Student: What is the target, and where does the binder sit on it?

Tutor: It is a KilA-N domain-containing protein from Burkholderiales. The site spans helices, strands and loops, mixing hydrophobic side chains with polar and charged ones.

Student: The target's sequence is: MRSSSPPLITREHNGHVFTFRGDGWFNMTKAAQAFGKDAFEFLRLPSTCEYIDAISKTGKIPELKEASRGRYGGTWAHPKLAVFFARWLDVKFSVWCDAVIEDILKGAAEVVIAKPQESAVFKLPGDCTDDARSAGY

The starting design, a 64-residue minibinder, is: MKFYSKEEIRELAEDNEILALEMVWRLEGYLENGKIKSEEDRRRYEKMLEDAKEIVKEIERREQ

Backbone model:
């Protein structure tokens, strides 16, 4: 079970602040409000339901949206759904949103590739090697 | 904002439970910051919010 959340990333566009996660997910609830709309209207559309179904069946993506309460309140969308949602809001906004998500995902991939320069300084309890620094545990 | 009956909210949530939560959030925001000009409209929105919250509770009980 993973309990930690990815970090939040904010970006400003046309005087509004939009919230992304480090894994590229996007907060649709707040974003819709910036355009005088709400995520409810998007999520109920038959075209949205059809799109989600198509992606989950062919893309092997187990979940495309996630609702959370509390400090990150809102419905979060997987990158693929997020771009589709942004297009529903405004086509120019969707181009910007797609670029931000791609940049976030590119940065995440670079972090995974980057090698740690530091070996973990840790002790091996009960290790019988002499270089275990006298496992005095 | 479009009015939805409790039964309509329940039906929407059967296919996508997130819709009940989004209904709650949109109504809370509208009641707090919206410009509601008639007491009748406010009562309709308050009733709808109460209904949506009950649907959310029903879903949470089923998923325990």
């Amino acid at each position: 079970m993973r309990s930690s959340s990815p970090p939040l990333i904010t970006r400003e566009h046309n005087g509004h602040v939009f919230t992304f996660r480090g894994d590229g997910w996007f907060n649709m609830t707040k974003a819709a409000q910036a355009f005088g709309k709400d995520a409810f209207e998007f999520l109920r559309l038959p075209s949205t339901c059809e799109y989600i179904d198509a992606i989950s069946k062919t893309g092997k993506i187990p979940e495309l949206k996630e609702a959370s309460r509390g400090r990150y309140g809102g419905t979060w969308a997987h990158p693929k759904l997020a771009v589709f949602f942004a297009r529903w809001l405004d086509v120019k906004f969707s181009v910007w949103c797609d670029a931000v998500i791609e940049d976030i995902l590119k940065g995440a991939a670079e972090v995974v590739i980057a090698k740690p320069q530091e070996s973990a300084v840790f002790k091996l309890p009960g290790d019988c090697t002499d270089d275990a620094r006298s496992a005095g545990y | 904002m479009k009015f939805y009956s409790k039964e309509e909210i329940r039906e929407l949530a059967e296919d996508n439970e997130i819709l009940a939560l989004e209904m709650v959030w949109r109504l809370e925001g509208y009641l707090e910051n919206g410009k509601i000009k008639s007491e009748e409209d406010r009562r309709r929105y308050e009733k709808m919010l109460e209904d949506a919250k009950e649907i959310v509770k029903e879903i949470e009980r089923r998923e325990q």

How do they meet?

Tutor: All structures and outcomes here are computed predictions, not laboratory measurements. The binder's second helix supplies most of the interface, and several binder side chains gather around the target's Phe40. Each trial alters the best design so far, called the parent.

Student: After Ile18→Ser, how well does this binder bind?

Tutor: Probably less well than before. Ile18, in the second helix, rests against target Lys65, Glu66, Ala67 and Thr75, while serine only grazes that patch. Binder Asn16 gains a hydrogen bond to target Lys65, but the lost packing seems to matter more.

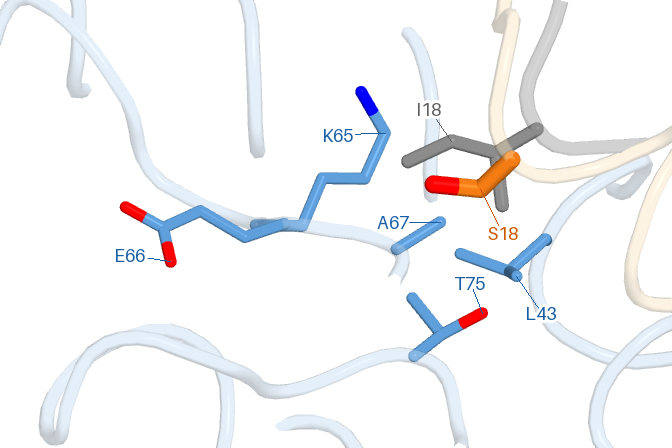
Ile18→Ser, with the old side chain gray, the new one orange, and target Leu43, Lys65, Glu66, Ala67 and Thr75 blue. Dashes in these pictures mark polar contacts in a single prediction; the text follows the consensus of the predictions, so the two can differ.

Student: Where does Ile18→Phe with Arg26→Tyr stand relative to the parent?

Tutor: Far behind in predicted binding, with no reliable placement on the target. Phenylalanine may crowd the Ile18 patch, and tyrosine cannot form Arg26's salt bridges to target Asp38 and Glu41. This trial cannot separate those effects.

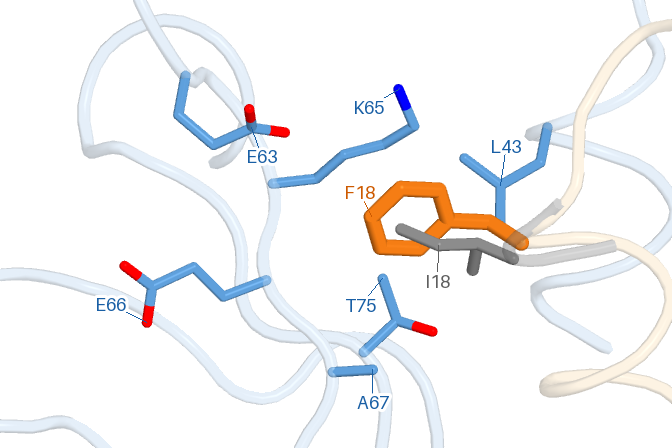
Ile18→Phe beside target Leu43, Glu63, Lys65, Glu66, Ala67 and Thr75.

Student: How would you rate Glu22→Arg for binding?

Tutor: Very harmful, most likely. In the middle of the second helix, Glu22 hydrogen-bonds to target Thr29 and Thr75 and lies against Ala39 and Phe40. The variant has no dependable pose, but arginine, longer and positive, presumably cannot replace a carboxylate that accepts hydrogen bonds.

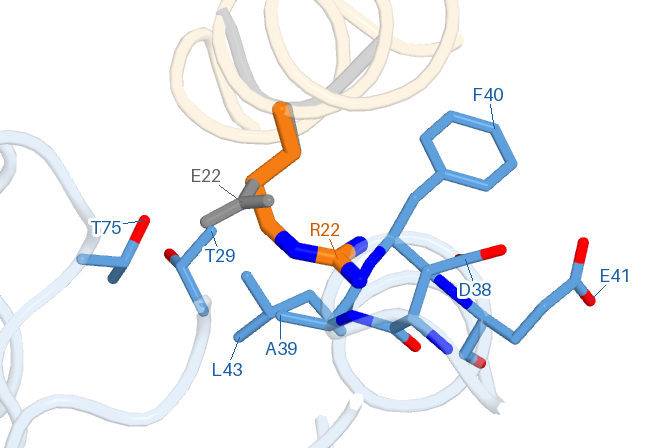
Glu22→Arg laid onto the parent's pose, near target Thr29, Ala39, Phe40 and Thr75.

Student: After Arg26→Tyr alone, how well does it bind?

Tutor: Probably less well, and its placement becomes uncertain. Arg26 touches target Phe40 and pairs with Asp38 and Glu41; a rigid ring may fit poorly beside those acids. The earlier double swap fares worse still, suggesting that Phe18 adds harm of its own.

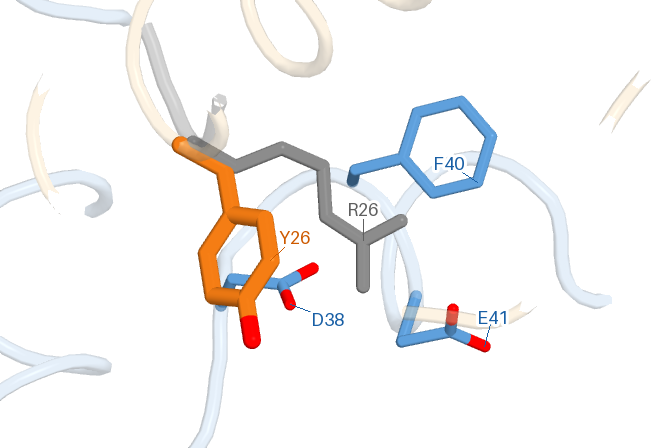
Arg26→Tyr laid onto the parent's pose, near target Asp38, Phe40 and Glu41.

Student: Where does Asn16→Leu with Glu60→Asp stand?

Tutor: Far behind the parent, by prediction. Binder Asn16, in a loop, only brushes target Leu43 and Lys65, while Glu60, in the third helix, forms a salt bridge with target Arg69. No trustworthy complex emerges, and this trial alone cannot say which swap is responsible.

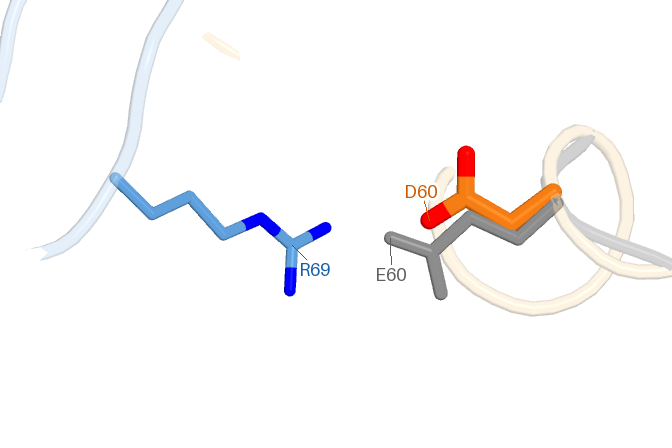
Glu60→Asp laid onto the parent's pose, near target Arg69.

Student: How does Tyr4→Arg rate?

Tutor: Most likely very harmful. From a loop near the binder's start, Tyr4 leans on target Phe40 and hydrogen-bonds to target Arg44. The variant cannot be placed with confidence; losing the ring and bringing positive charges together are plausible reasons.

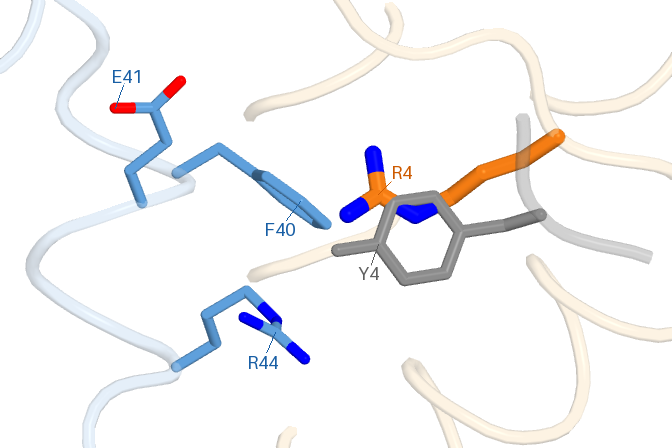
Tyr4→Arg beside target Phe40, Glu41 and Arg44.

Student: After Ile18→Trp, how well does it bind?

Tutor: Probably far less well, with no settled pose. Isoleucine fits against the target's strands around Ala67 and Thr75, where tryptophan may simply be too bulky.

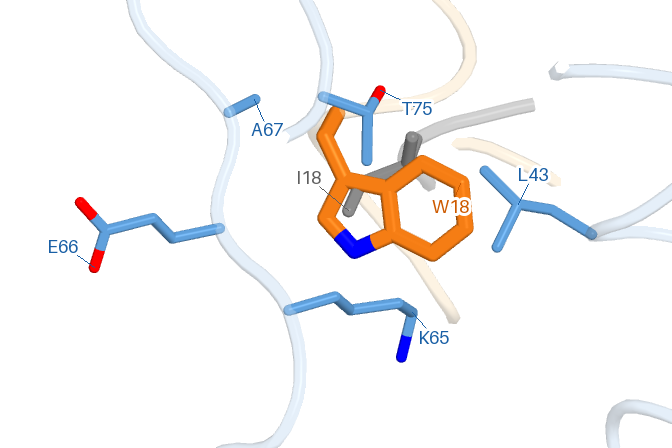
Ile18→Trp beside target Leu43, Lys65, Glu66, Ala67 and Thr75.

Student: Where does Tyr4→Met with Leu21→Val stand?

Tutor: It is predicted to fall far behind, and its docking is uncertain. Methionine lacks the ring and hydroxyl that tyrosine offers target Phe40 and Arg44. Binder Leu21 only skims target Ala67 and Arg69, but valine generally suits a helix less well. Either swap could be at fault.

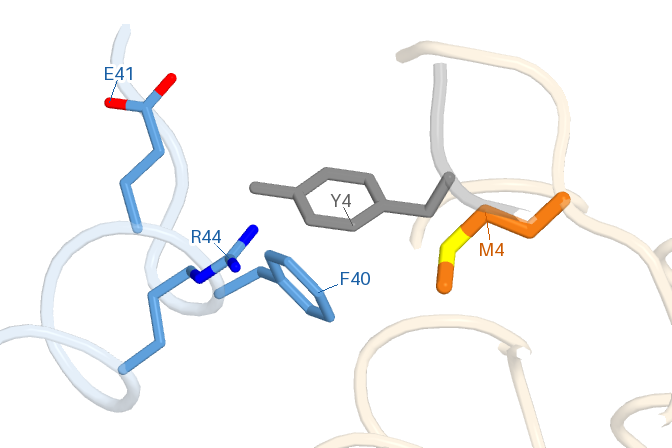
Tyr4→Met beside target Phe40, Glu41 and Arg44.

Student: How would you rate Glu60→Asp alone?

Tutor: Beneficial, most likely, so this becomes the parent. Aspartate keeps the salt bridge to target Arg69, and binder Leu21 now settles against that arginine too. Perhaps the shorter acid holds Arg69 in a more useful position. This also points to Asn16→Leu as the problem in the earlier pair.

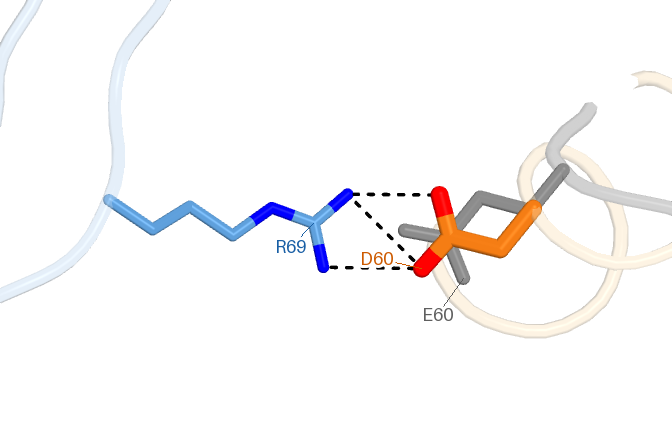
Glu60→Asp beside target Arg69.

Student: After Ile18→Ser on this new parent, how well does it bind?

Tutor: Probably far less well. Serine again hardly reaches the strand patch. Binder Leu12 also loses target Phe40, and binder Arg26 loses its bridge to target Glu41, suggesting that Ile18 helps seat the wider interface.

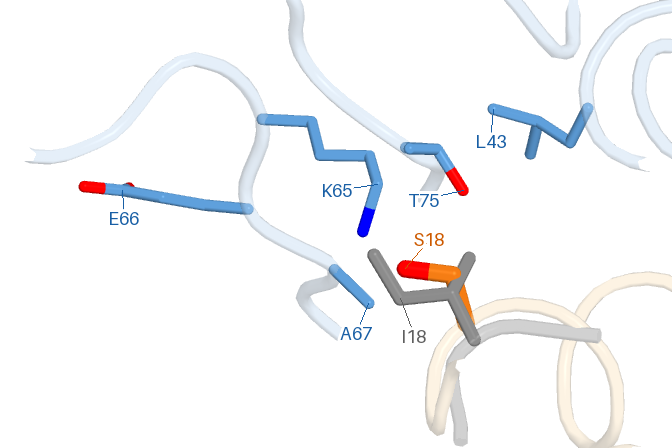
Ile18→Ser beside target Leu43, Lys65, Glu66, Ala67 and Thr75.

Student: Where does Met23→Ile stand?

Tutor: Far behind in modelled binding, without a convincing pose. Met23, in the second helix, lies against target Phe40. Isoleucine is also hydrophobic, but it is shorter and branches near the backbone, so it may not mould to the ring as flexible methionine can.

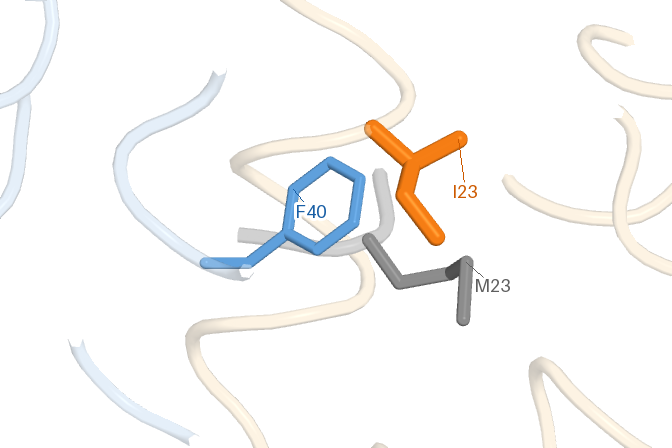
Met23→Ile beside target Phe40.

Student: How does Arg26→Ala rate?

Tutor: Most likely beneficial, and it joins Asp60 in the parent. Alanine still touches target Asp38 but gives up Phe40 and the salt bridges. Meanwhile, binder Tyr30 packs against and hydrogen-bonds to Asp38, and binder Met1 reaches Phe40. A small residue apparently lets others move in. The bridges therefore look dispensable, and tyrosine's trouble at this position may lie in its shape.

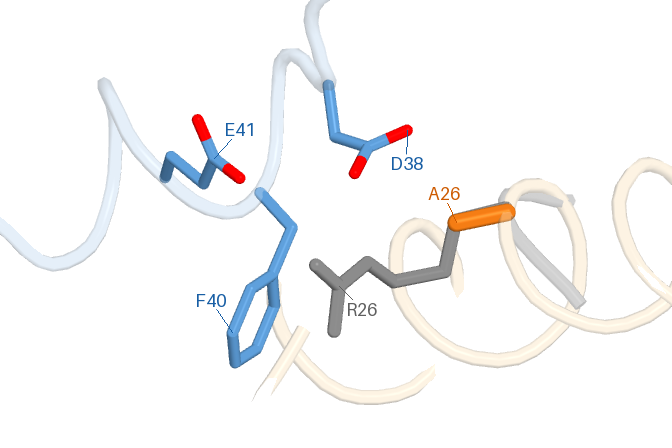
Arg26→Ala beside target Asp38, Phe40 and Glu41.

Student: After Ile18→Lys, how well does it bind?

Tutor: Probably much less well. In this parent, Ile18 contacts target Lys65, Ala67 and Thr75; lysine keeps only Ala67. Binder Trp25 gains target Arg69, but binder Tyr30 lets go of target Asp38. A positive, flexible chain near Lys65 is plausibly a poor substitute for compact packing.

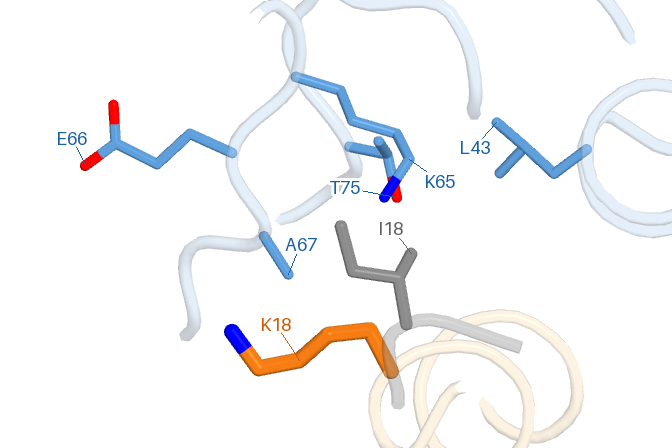
Ile18→Lys beside target Leu43, Lys65, Glu66, Ala67 and Thr75.

Student: Where does Ala26→Arg with Gly29→Tyr stand?

Tutor: Ahead in predicted binding, so both swaps carry forward. Arg26 regains target Phe40 and the salt bridge to Asp38, while the binder's Met1 and Tyr30 contacts disappear. Further along the second helix, Tyr29 reaches target Gln33, where glycine has no steady contact. Only Tyr29 distinguishes this design from the earlier Asp60 parent, so it likely supplies the gain, perhaps by widening the interface and steadying the helix.

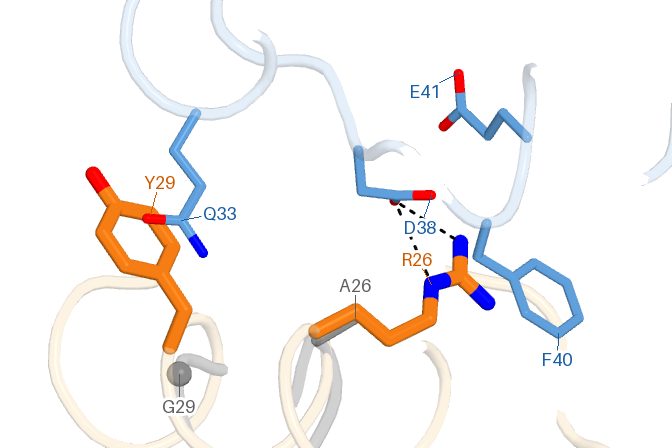
Ala26→Arg and Gly29→Tyr beside target Gln33, Asp38, Phe40 and Glu41.

Student: How would you rate Ile18→Ser now?

Tutor: Very harmful, most likely. Close packing against target Lys65, Glu66 and Thr75 fades, and binder Leu12 loses target Arg44. New hydrogen bonds, from binder Asn16 to target Lys65 and binder Tyr30 to target Asp38, apparently cannot compensate.

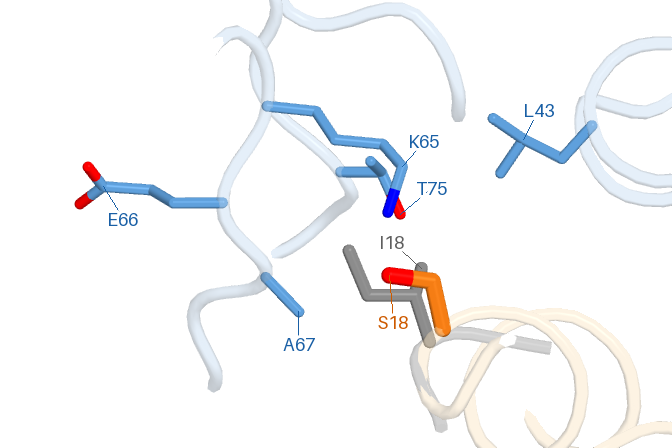
Ile18→Ser beside target Leu43, Lys65, Glu66, Ala67 and Thr75.

Student: After Glu17→Asp and Arg44→Gln, both on the binder, how well does it bind?

Tutor: Probably less well, so the parent stays. These positions, in the second and third helices, make no steady target contact before or after. Binder Tyr4 even gains a hydrogen bond to the target's own Arg44, so the contacts do not explain this result.

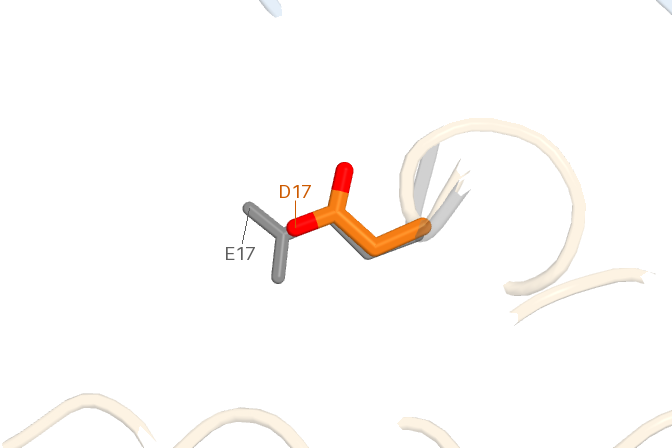
Glu17→Asp, with no target residue close enough to be drawn.

Student: Which design is best overall?

Tutor: The one carrying Gly29→Tyr and Glu60→Asp, with position 26 back at arginine. It is predicted to bind far better than the start, with a confidently modelled interface.

Its sequence is: MKFYSKEEIRELAEDNEILALEMVWRLEYYLENGKIKSEEDRRRYEKMLEDAKEIVKEIDRREQ

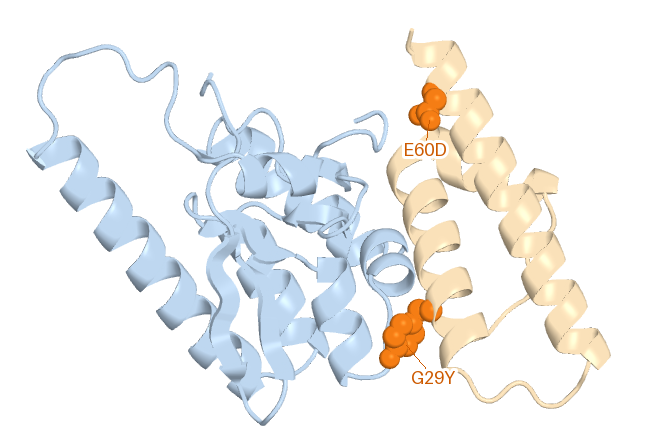
The final complex, with the target pale blue, the binder pale orange, and the Gly29→Tyr and Glu60→Asp side chains as orange spheres.

Student: What does this target want from a binder?

Tutor: The predictions favor a helix that sets a compact hydrophobic Ile18 against the target's strands and an acidic Glu22 between target Thr29 and Thr75. They favor surrounding target Phe40 with the binder's aromatic Tyr4, flexible Met23, and Leu12 and Leu19, while binder Trp25 covers target Ser68 and Gly74. Those leucines and the tryptophan are supported by contacts alone, with no swaps to test them.

At the edges, they favor a tyrosine at binder position 29 reaching target Gln33, and a short acid at 60 pairing with target Arg69. Binder position 26 can take arginine or alanine, but fares poorly with tyrosine.

They disfavor small polar, positive or bulky aromatic residues at binder position 18, arginine at 4 or 22, isoleucine at 23, and probably leucine at 16.